Nanobody substitutions against a bacterial YdeI/OmpD-associated protein

The site on this bacterial protein, known as Bacteriocin-protection, YdeI or OmpD-Associated, poses a problem of mixed chemistry. Its helices display leucine, alanine and phenylalanine side chains among asparagines and charged residues of both signs. A binder has to cover nonpolar surface while leaving the neighbouring polar groups with either a partner or access to water.

The target sequence, which may be one domain of the protein, is: MNEPGLEQVRAAKADGRWDNANTASELNVPEDFLAALEDNPEAKRFFDTLNKSSRYVIAHELTNAKKTVTRKKRFNKFLNMLLRGAKP

The starting nanobody (VHH) is: EVQLQASGGGLVQAGGSLRLSCAASGRTSRIYGMAWFRQAPGKEREFVTAISRSGRILSYTDSVKGRFTISRDNAKNTVYLEMNSLKPEDTAVYYCATTRSVLVYGVDEESEYDYWGQGTQVTVSS

Modelled complex:
């Protein structure tokens, strides 16, 4: 029971920090995407209606793109889906 | 369909100015980004500049910064290119192009543009 290292691991897993060491610990939507939303009010309005699961899809796919070309394509895709009112 | 008509080209001496226009017609409600490209004799077509639907200037190629200005009038579905301090190396056919999608990245990539005008010739003599 009194294994400090194990309890720290469980606490980190409980709040997601341990299992997501490569994220900003919250897996936030990237700042460049948020800036693009400010330039596109229709997309921003729809984005604000999304639940956490839908926002997570966007954050995950942009954060985990391995190639710059892939990230740019996903970026434009998600932005234009939001303009149409389509969930990710 | 969208049709693009570029105009305003011509012959001008080095140091001179020209204003190009590109009017869009057809299903213009789906036009988002608008851009200018150019193709000099014997060269590949190159990106010049692009502007967003809201009027935000997205990029200029380095060789035209400070000399060229892009703008648009959404009521007329028209994009403009003001060209000042023209140089002989600016000689080219200038093409306007548009997208049906918002582009934040890849604005300088020809493959991202859905509709293209026929172009207008700009010739700058020394």
């Amino acid at each position: 029971m009194n294994e400090p290292g194990l309890e720290q691991v469980r606490a980190a897993k409980a709040d997601g920090r341990w299992d997501n060491a490569n994220t900003a610990s919250e897996l936030n939507v990237p700042e460049d995407f948020l800036a693009a939303l400010e330039d596109n009010p229709e997309a921003k309005r729809f984005f604000d209606t999304l639940n956490k699961s839908s926002r997570y899809v966007i954050a995950h796919e942009l954060t985990n793109a391995k190639k710059t070309v892939t990230r740019k394509k996903r970026f434009n895709k998600f932005l234009n889906m939001l303009l149409r009112g389509a969930k990710p | 369909e969208v049709q693009l008509q570029a105009s305003g080209g011509g012959l001008v001496q080095a140091g001179g100015s020209l204003r190009l226009s590109c009017a869009a017609s057809g299903r213009t409600s789906r036009i988002y980004g608008m851009a200018w490209f150019r193709q000099a004799p014997g060269k590949e077509r190159e990106f010049v500049t692009a502007i967003s639907r809201s009027g935000r200037i997205l990029s200029y190629t380095d060789s035209v910064k400070g000399r060229f200005t892009i703008s648009r009038d959404n009521a007329k579905n028209t994009v403009y290119l003001e060209m000042n301090s023209l140089k002989p190396e600016d000689t080219a056919v200038y093409y306007c192009a548009t997208t049906r999608s918002v582009l934040v990245y890849g604005v300088d990539e020809e493959s991202e543009y859905d509709y293209w005008g026929q172009g207008t010739q700009v010739t700058v003599s020394s």

All structures and outcomes here are computed, so every change in binding is a prediction rather than a measurement. Residues are numbered sequentially along each chain, not by an antibody scheme.

At the start, the binder's CDR3 loop lays Val102, Val104 and Tyr105 along the target helix that carries Phe75, Leu79 and Leu83, with backbone hydrogen bonds to target Asn76 and Asn80. In CDR2, Ser54 and Arg56 meet target Asp39. Each variant is made from the best design so far, called the working design, and compared with it.

Changing Ser52 to Arg in CDR2 and Leu103 to Tyr in CDR3 is predicted to diminish binding. The original residues only graze the target, at Asp39 and Asn76 respectively, and the variant cannot be placed on it reliably. Both replacements are bulkier, so crowding is possible, but their effects cannot be separated.

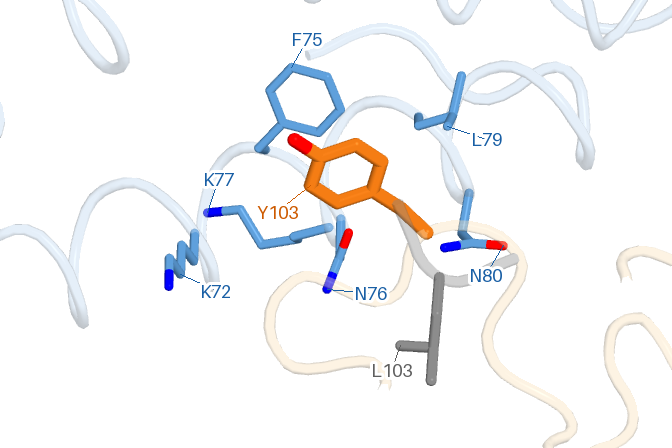
Leu103 to Tyr is laid onto the earlier design's pose near target Phe75, Asn76 and Asn80, with the old side chain gray, the new one orange and target residues blue. Only one of the repeated predictions is pictured each time, with dashes for its possible hydrogen bonds; the description keeps to bonds found in a majority of the models.

Ser101 to Glu, in CDR3, is predicted to stabilize the complex. Serine makes only glancing contact with target Asn80, whereas glutamate rests against it. The longer reach may help, as may a negative charge near target Arg84. This variant becomes the working design.

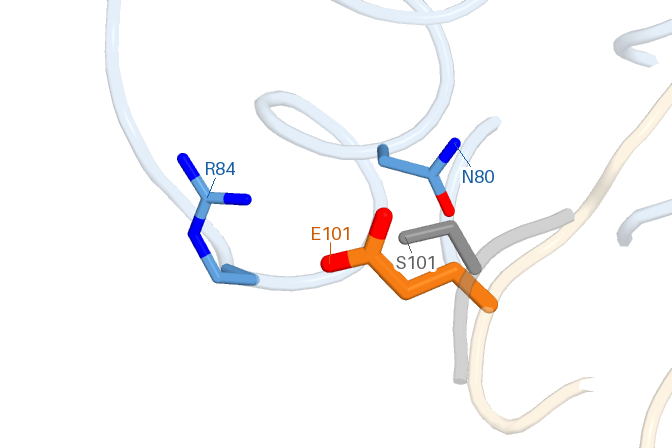
Ser101 to Glu is shown with target Asn80 and Arg84.

The variant with Ser52 to Tyr and Val102 to Asn comes out far behind in the prediction. In the working design, Ser52 hydrogen-bonds to target Asp39, and Val102 sits against target Asn40, Leu79 and Leu83. No dependable arrangement emerges for the variant. Either a ring in place of a small hydroxyl side chain or an amide facing two leucines could be responsible.

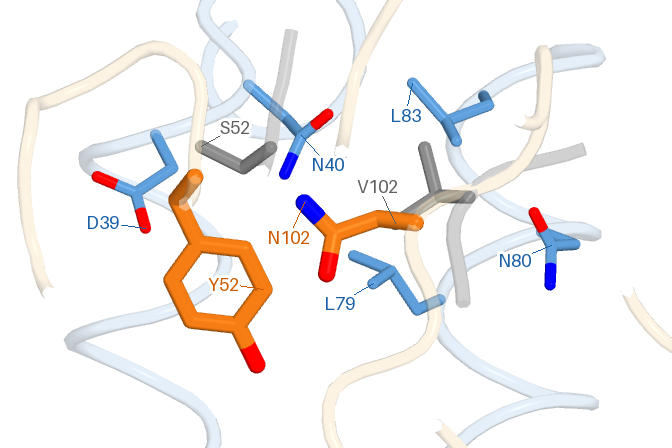
Val102 to Asn and Ser52 to Tyr appear with target Asp39, Asn40, Leu79 and Leu83.

With Arg30 to Ser in CDR1 and Glu101 to Leu, the nanobody is predicted to bind more weakly. Position 30 has no lasting target contact in either form, and leucine lies against target Asn80 as glutamate does. The contacts leave the loss unexplained, although each substitution removes a charge. Arg30 and Glu101 stay.

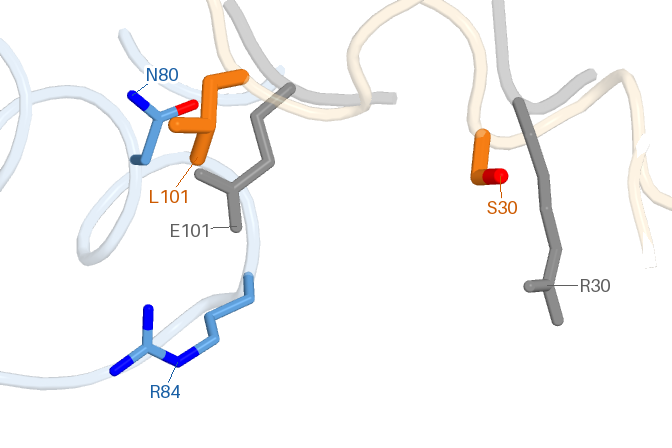
Glu101 to Leu and Arg30 to Ser are drawn with target Asn80 and Arg84.

Val104 to Gly leaves predicted binding about unchanged. The side-chain contact with target Phe75 disappears, while the backbone hydrogen bond to target Asn76 survives. This suggests that the valine side chain adds little on balance. With nothing gained, the working design keeps valine.

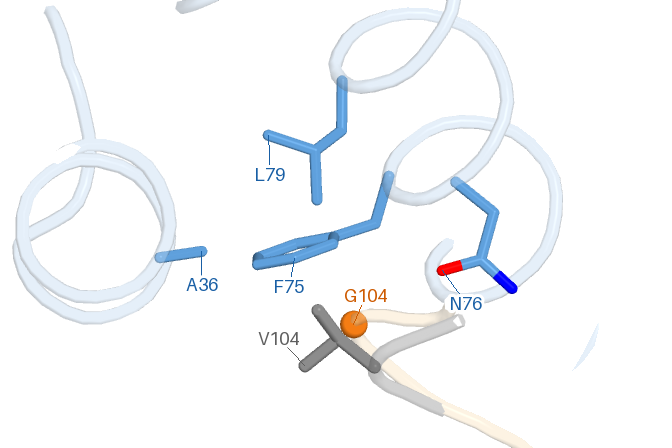
Val104 to Gly is shown with target Ala36, Phe75, Asn76 and Leu79.

Ser54 to Ala together with Tyr105 to Trp is predicted to destabilize the complex greatly. The pair removes the hydroxyls of two hydrogen-bonding residues, Ser54 at target Asp39 and Tyr105 at target Asp32. It also puts a larger ring where tyrosine lies against target Lys72 and Phe75. The variant's placement is uncertain, so the cost cannot be assigned to lost bonds or added bulk.

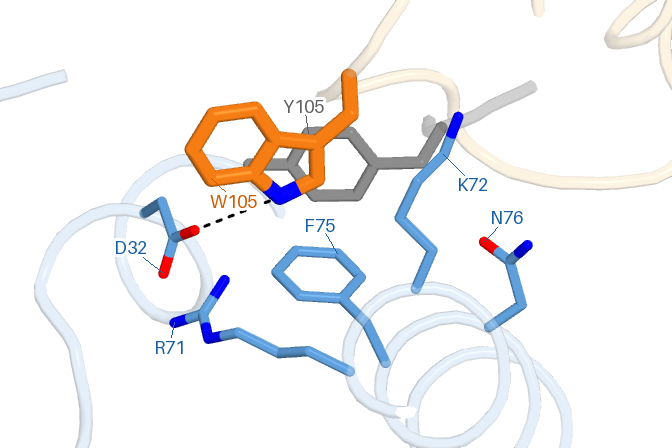
Tyr105 to Trp appears with target Asp32, Lys72, Phe75 and Asn76.

Val104 to Leu is predicted to diminish binding sharply. Valine touches target Phe75 and bonds through its backbone to target Asn76, but the leucine variant has no well-defined bound position to compare. Since glycine is tolerated, the trouble probably comes from what leucine adds, perhaps a branched shape that fits poorly.

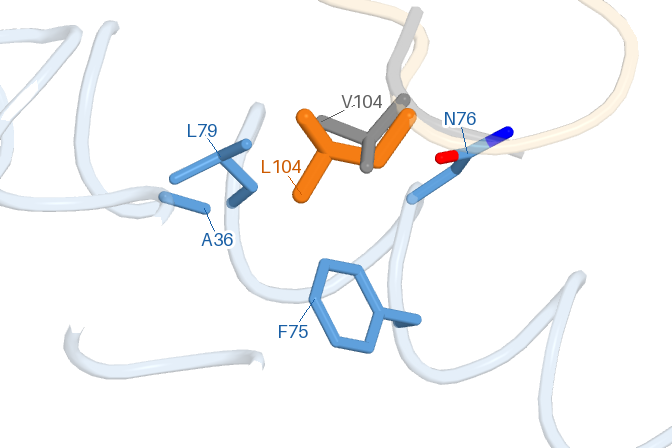
Val104 to Leu is drawn with target Ala36, Phe75, Asn76 and Leu79.

Changing Val102 to Ser puts the design far behind in the prediction. Valine covers target Leu79 and Leu83 while its backbone bonds to target Asn80, and with serine the complex no longer takes a reliable form. A small polar side chain is a poor partner for leucines, so the likely reading is that Val102 serves as a hydrophobic anchor.

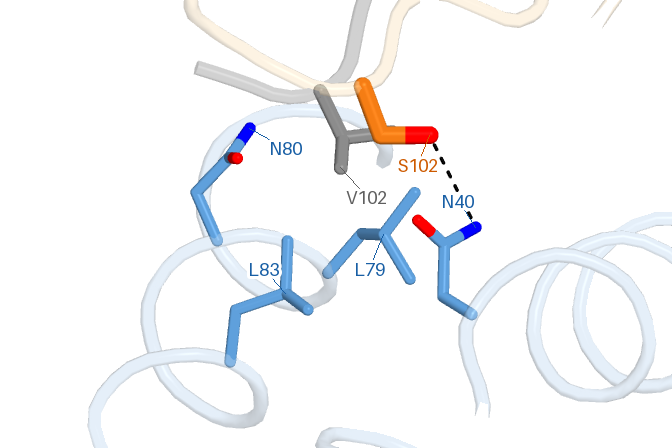
Val102 to Ser is shown with target Asn40, Leu79, Asn80 and Leu83.

The variant carrying Tyr32 to Leu in the binder's CDR1 is predicted to bind more weakly. Tyrosine leans on target Leu83, whereas leucine only brushes that residue and target Asn80. Being hydrophobic is apparently not enough here, and the ring may supply needed reach.

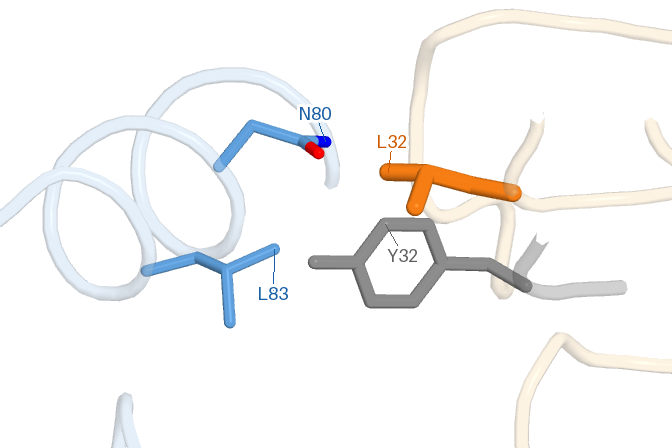
Binder Tyr32 to Leu appears with target Asn80 and Leu83.

Arg100 to Gly combined with Glu101 to Leu is predicted to destabilize the complex. Arg100 has no persistent target contact and Glu101 lies against target Asn80, but the replacements cannot be located with confidence. Glycine may loosen CDR3, or the loss of glutamate may matter, and this pairing cannot distinguish the two.

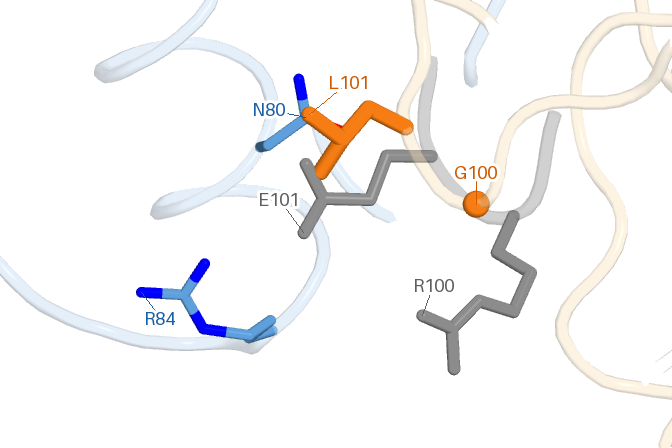
Glu101 to Leu and Arg100 to Gly are drawn with target Asn80 and Arg84.

Ser54 to Met together with Tyr105 to Met is predicted to boost binding. Hydrogen bonds to target Asp39 and Asp32 give way to packing against the same residues, and Met105 retains the contacts with target Lys72, Phe75 and Asn76. Elsewhere, binder Val104 gains contact with target Ala36 and Leu79, and binder Glu109 forms a salt bridge with target Lys72. Flexible methionines may let the loops settle more closely, though neither can take the credit alone. Both enter the working design.

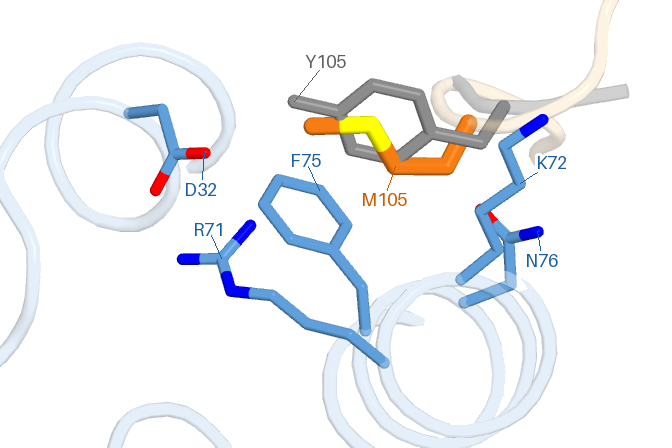
Tyr105 to Met is shown with target Asp32, Lys72, Phe75 and Asn76.

Ser52 to Tyr, now on its own, comes out far behind in the prediction. Serine hydrogen-bonds to target Asp39, and the tyrosine variant finds no trustworthy fit. Tyrosine also has a hydroxyl, but carries it beyond a rigid ring, probably too far out for the same bond and with too much bulk for the space.

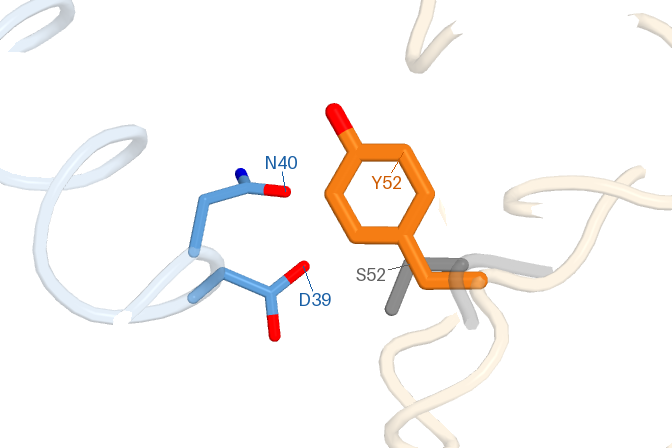
Ser52 to Tyr is laid onto the earlier design's pose beside target Asp39 and Asn40.

With Gly33 to Thr in CDR1 and Val104 to Phe, the nanobody is predicted to bind much more tightly. Phenylalanine keeps valine's contacts with target Ala36, Phe75 and Leu79, preserves the backbone bond to target Asn76, and extends to target Asp39. A flat ring plausibly fills the space between the two helices well. Position 33 has no consistent target contact before or after, but threonine could support the loops from within, so the gain belongs to the pair. Both are carried forward.

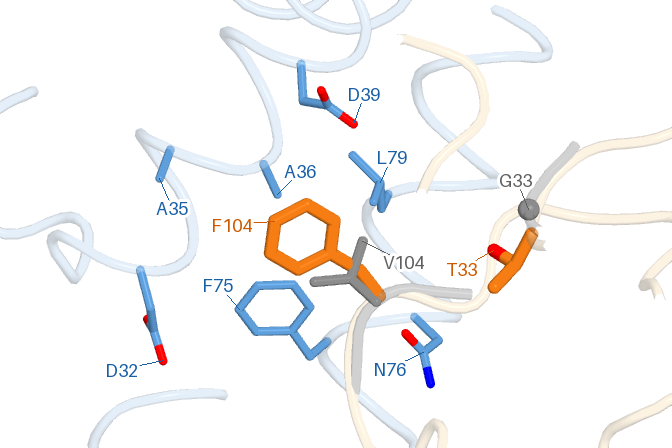
Val104 to Phe and Gly33 to Thr appear with target Ala36, Asp39, Phe75 and Leu79.

Returning Met105 to Tyr is predicted to diminish binding. Tyrosine regains its hydrogen bond to target Asp32 and still meets target Lys72 and Phe75, yet binder Phe104 loses contact with target Asp39 and Leu79. The rigid ring seems to make its own bond at the expense of its neighbour's fit. This single change supports methionine in the present setting, and it stays.

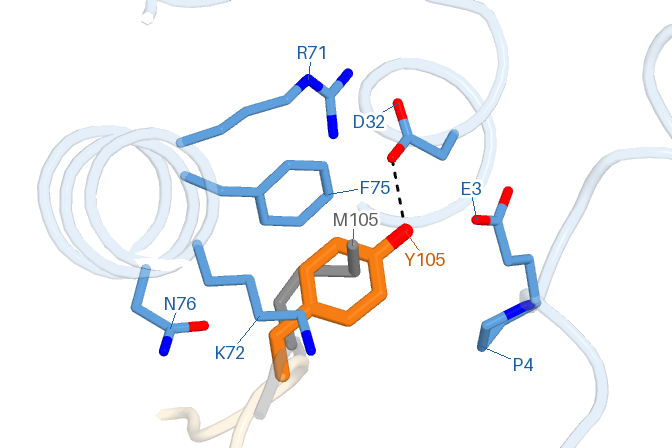
Met105 to Tyr is drawn with target Asp32, Lys72, Phe75 and Asn76.

Leu103 to Ser is predicted to destabilize the complex severely. Leucine only skims target Asn76, whereas serine hydrogen-bonds to it, and binder Met105 picks up contact with target Asp32. These gains do not explain the result. Leucine may help hold CDR3 in shape, a role that target contacts would not reveal.

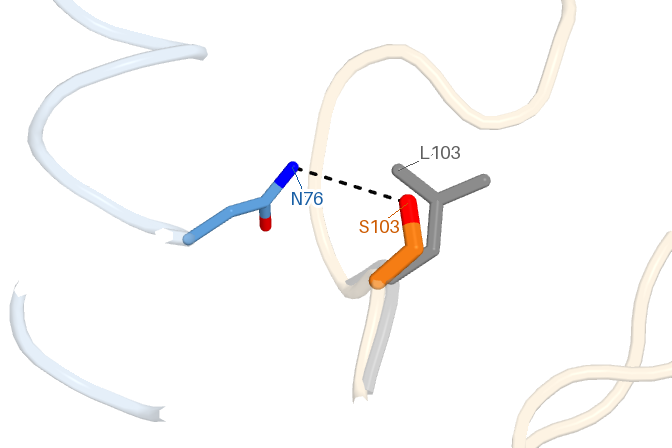
Leu103 to Ser is shown with target Asn76.

The pairing of Arg56 to His and Glu101 to Leu comes out behind in the prediction. Histidine keeps arginine's contact with target Asp39 and adds a hydrogen bond. Leucine still touches target Asn80 but cannot make the salt bridge that Glu101 now forms with target Arg84. That lost charge pair is a plausible cause, consistent with the other Leu101 variants, although each includes a second substitution.

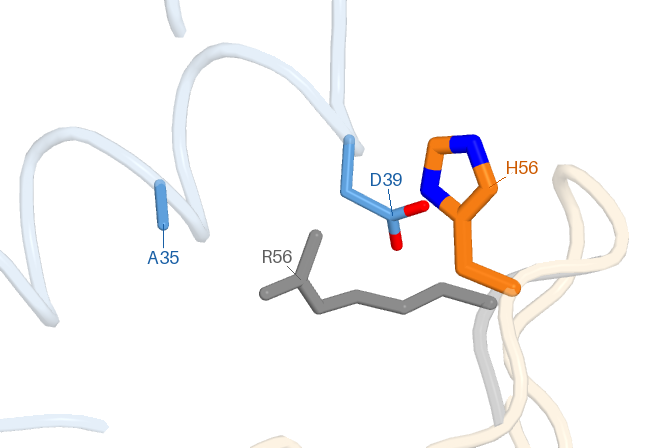
Arg56 to His appears with target Ala35 and Asp39.

A variant with Leu103 to Tyr and Phe104 to Trp is predicted to bind far more weakly. Tyrosine makes fuller contact with target Asn76 than leucine does. Tryptophan still reaches target Ala36, Asp39 and Phe75 but loses target Leu79. The larger ring may sit less well between the helices, or replacing Leu103 may disturb the loop, and neither substitution is kept.

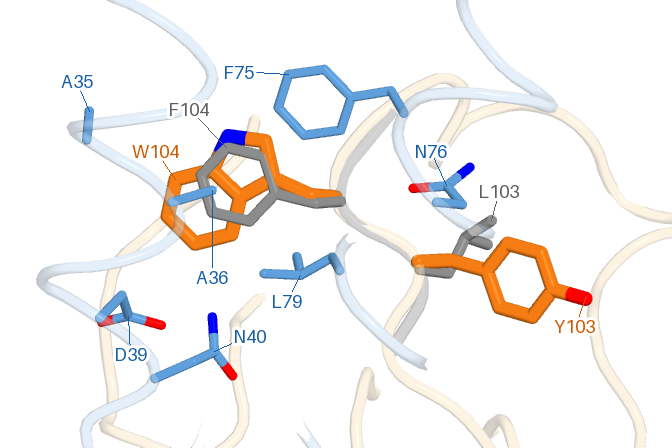
Phe104 to Trp and Leu103 to Tyr are drawn with target Ala36, Asp39, Phe75, Asn76 and Leu79.

Ser52 to Asn is predicted to diminish binding greatly. The hydrogen bond to target Asp39 disappears and the nanobody shifts. Binder Met54 and Arg56 also leave Asp39, and Val102 leaves target Leu79. New contacts, from binder Phe104 to target Leu83 and from binder Glu112 to target Lys73 and Asn76, do not appear to compensate. Even a modestly larger polar residue seems unable to reproduce serine's geometry.

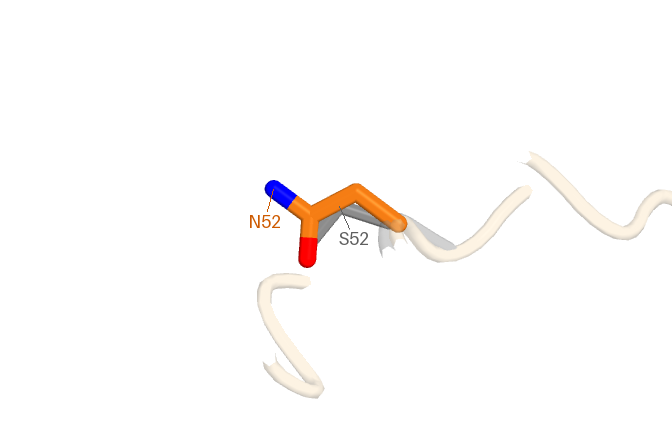
Ser52 to Asn is shown with the old binder laid onto the new pose.

The best design overall carries Gly33 to Thr, Ser54 to Met, Ser101 to Glu, Val104 to Phe and Tyr105 to Met. It comes out far ahead of the starting nanobody in the prediction, and its interface is modelled with confidence.

Its sequence is: EVQLQASGGGLVQAGGSLRLSCAASGRTSRIYTMAWFRQAPGKEREFVTAISRMGRILSYTDSVKGRFTISRDNAKNTVYLEMNSLKPEDTAVYYCATTREVLFMGVDEESEYDYWGQGTQVTVSS

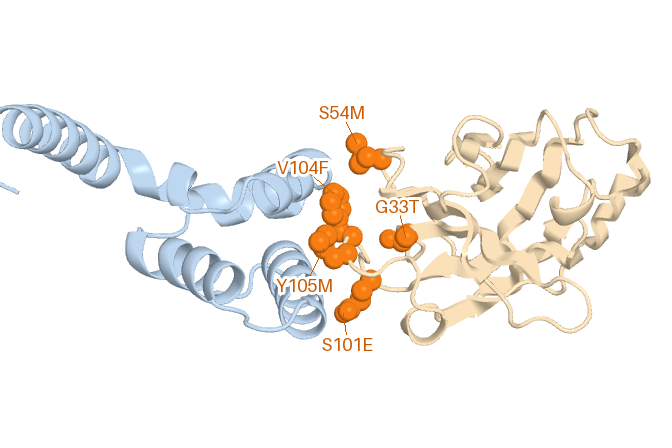
The whole final complex is shown with the target pale blue, the binder pale orange and side chains that differ from the start as orange spheres.

The predictions favor a binder whose CDR3 backbone hydrogen-bonds to target Asn76 and Asn80 while its side chains cover the nonpolar surface alongside. That means a hydrophobic valine at 102 against target Leu79 and Leu83, a phenyl ring at 104 among target Ala36, Phe75 and Leu79, and a flexible methionine at 105 against target Lys72 and Phe75. The evidence for Phe104 is shared with Thr33, so they are best kept together. At the edge, the preferred binder residues are an acidic Glu101 facing target Arg84 and an aromatic Tyr32 near target Leu83. Leu103 is favored despite its slight contact.

In CDR2, the predictions favor a small serine at 52 that hydrogen-bonds to target Asp39. Met54 and Arg56 lie against that same aspartate and Arg53 pairs with target Glu42, though none of these three is tested alone. The changes to avoid, on the computed evidence, are larger residues at binder position 52, polar ones at 102 or 103, and leucine at 104. Tryptophan at 104 or 105 is also suspect, although it appears only in paired substitutions. An added hydrogen bond is not enough to improve predicted binding here, and has to be weighed against the fit of the surrounding loop.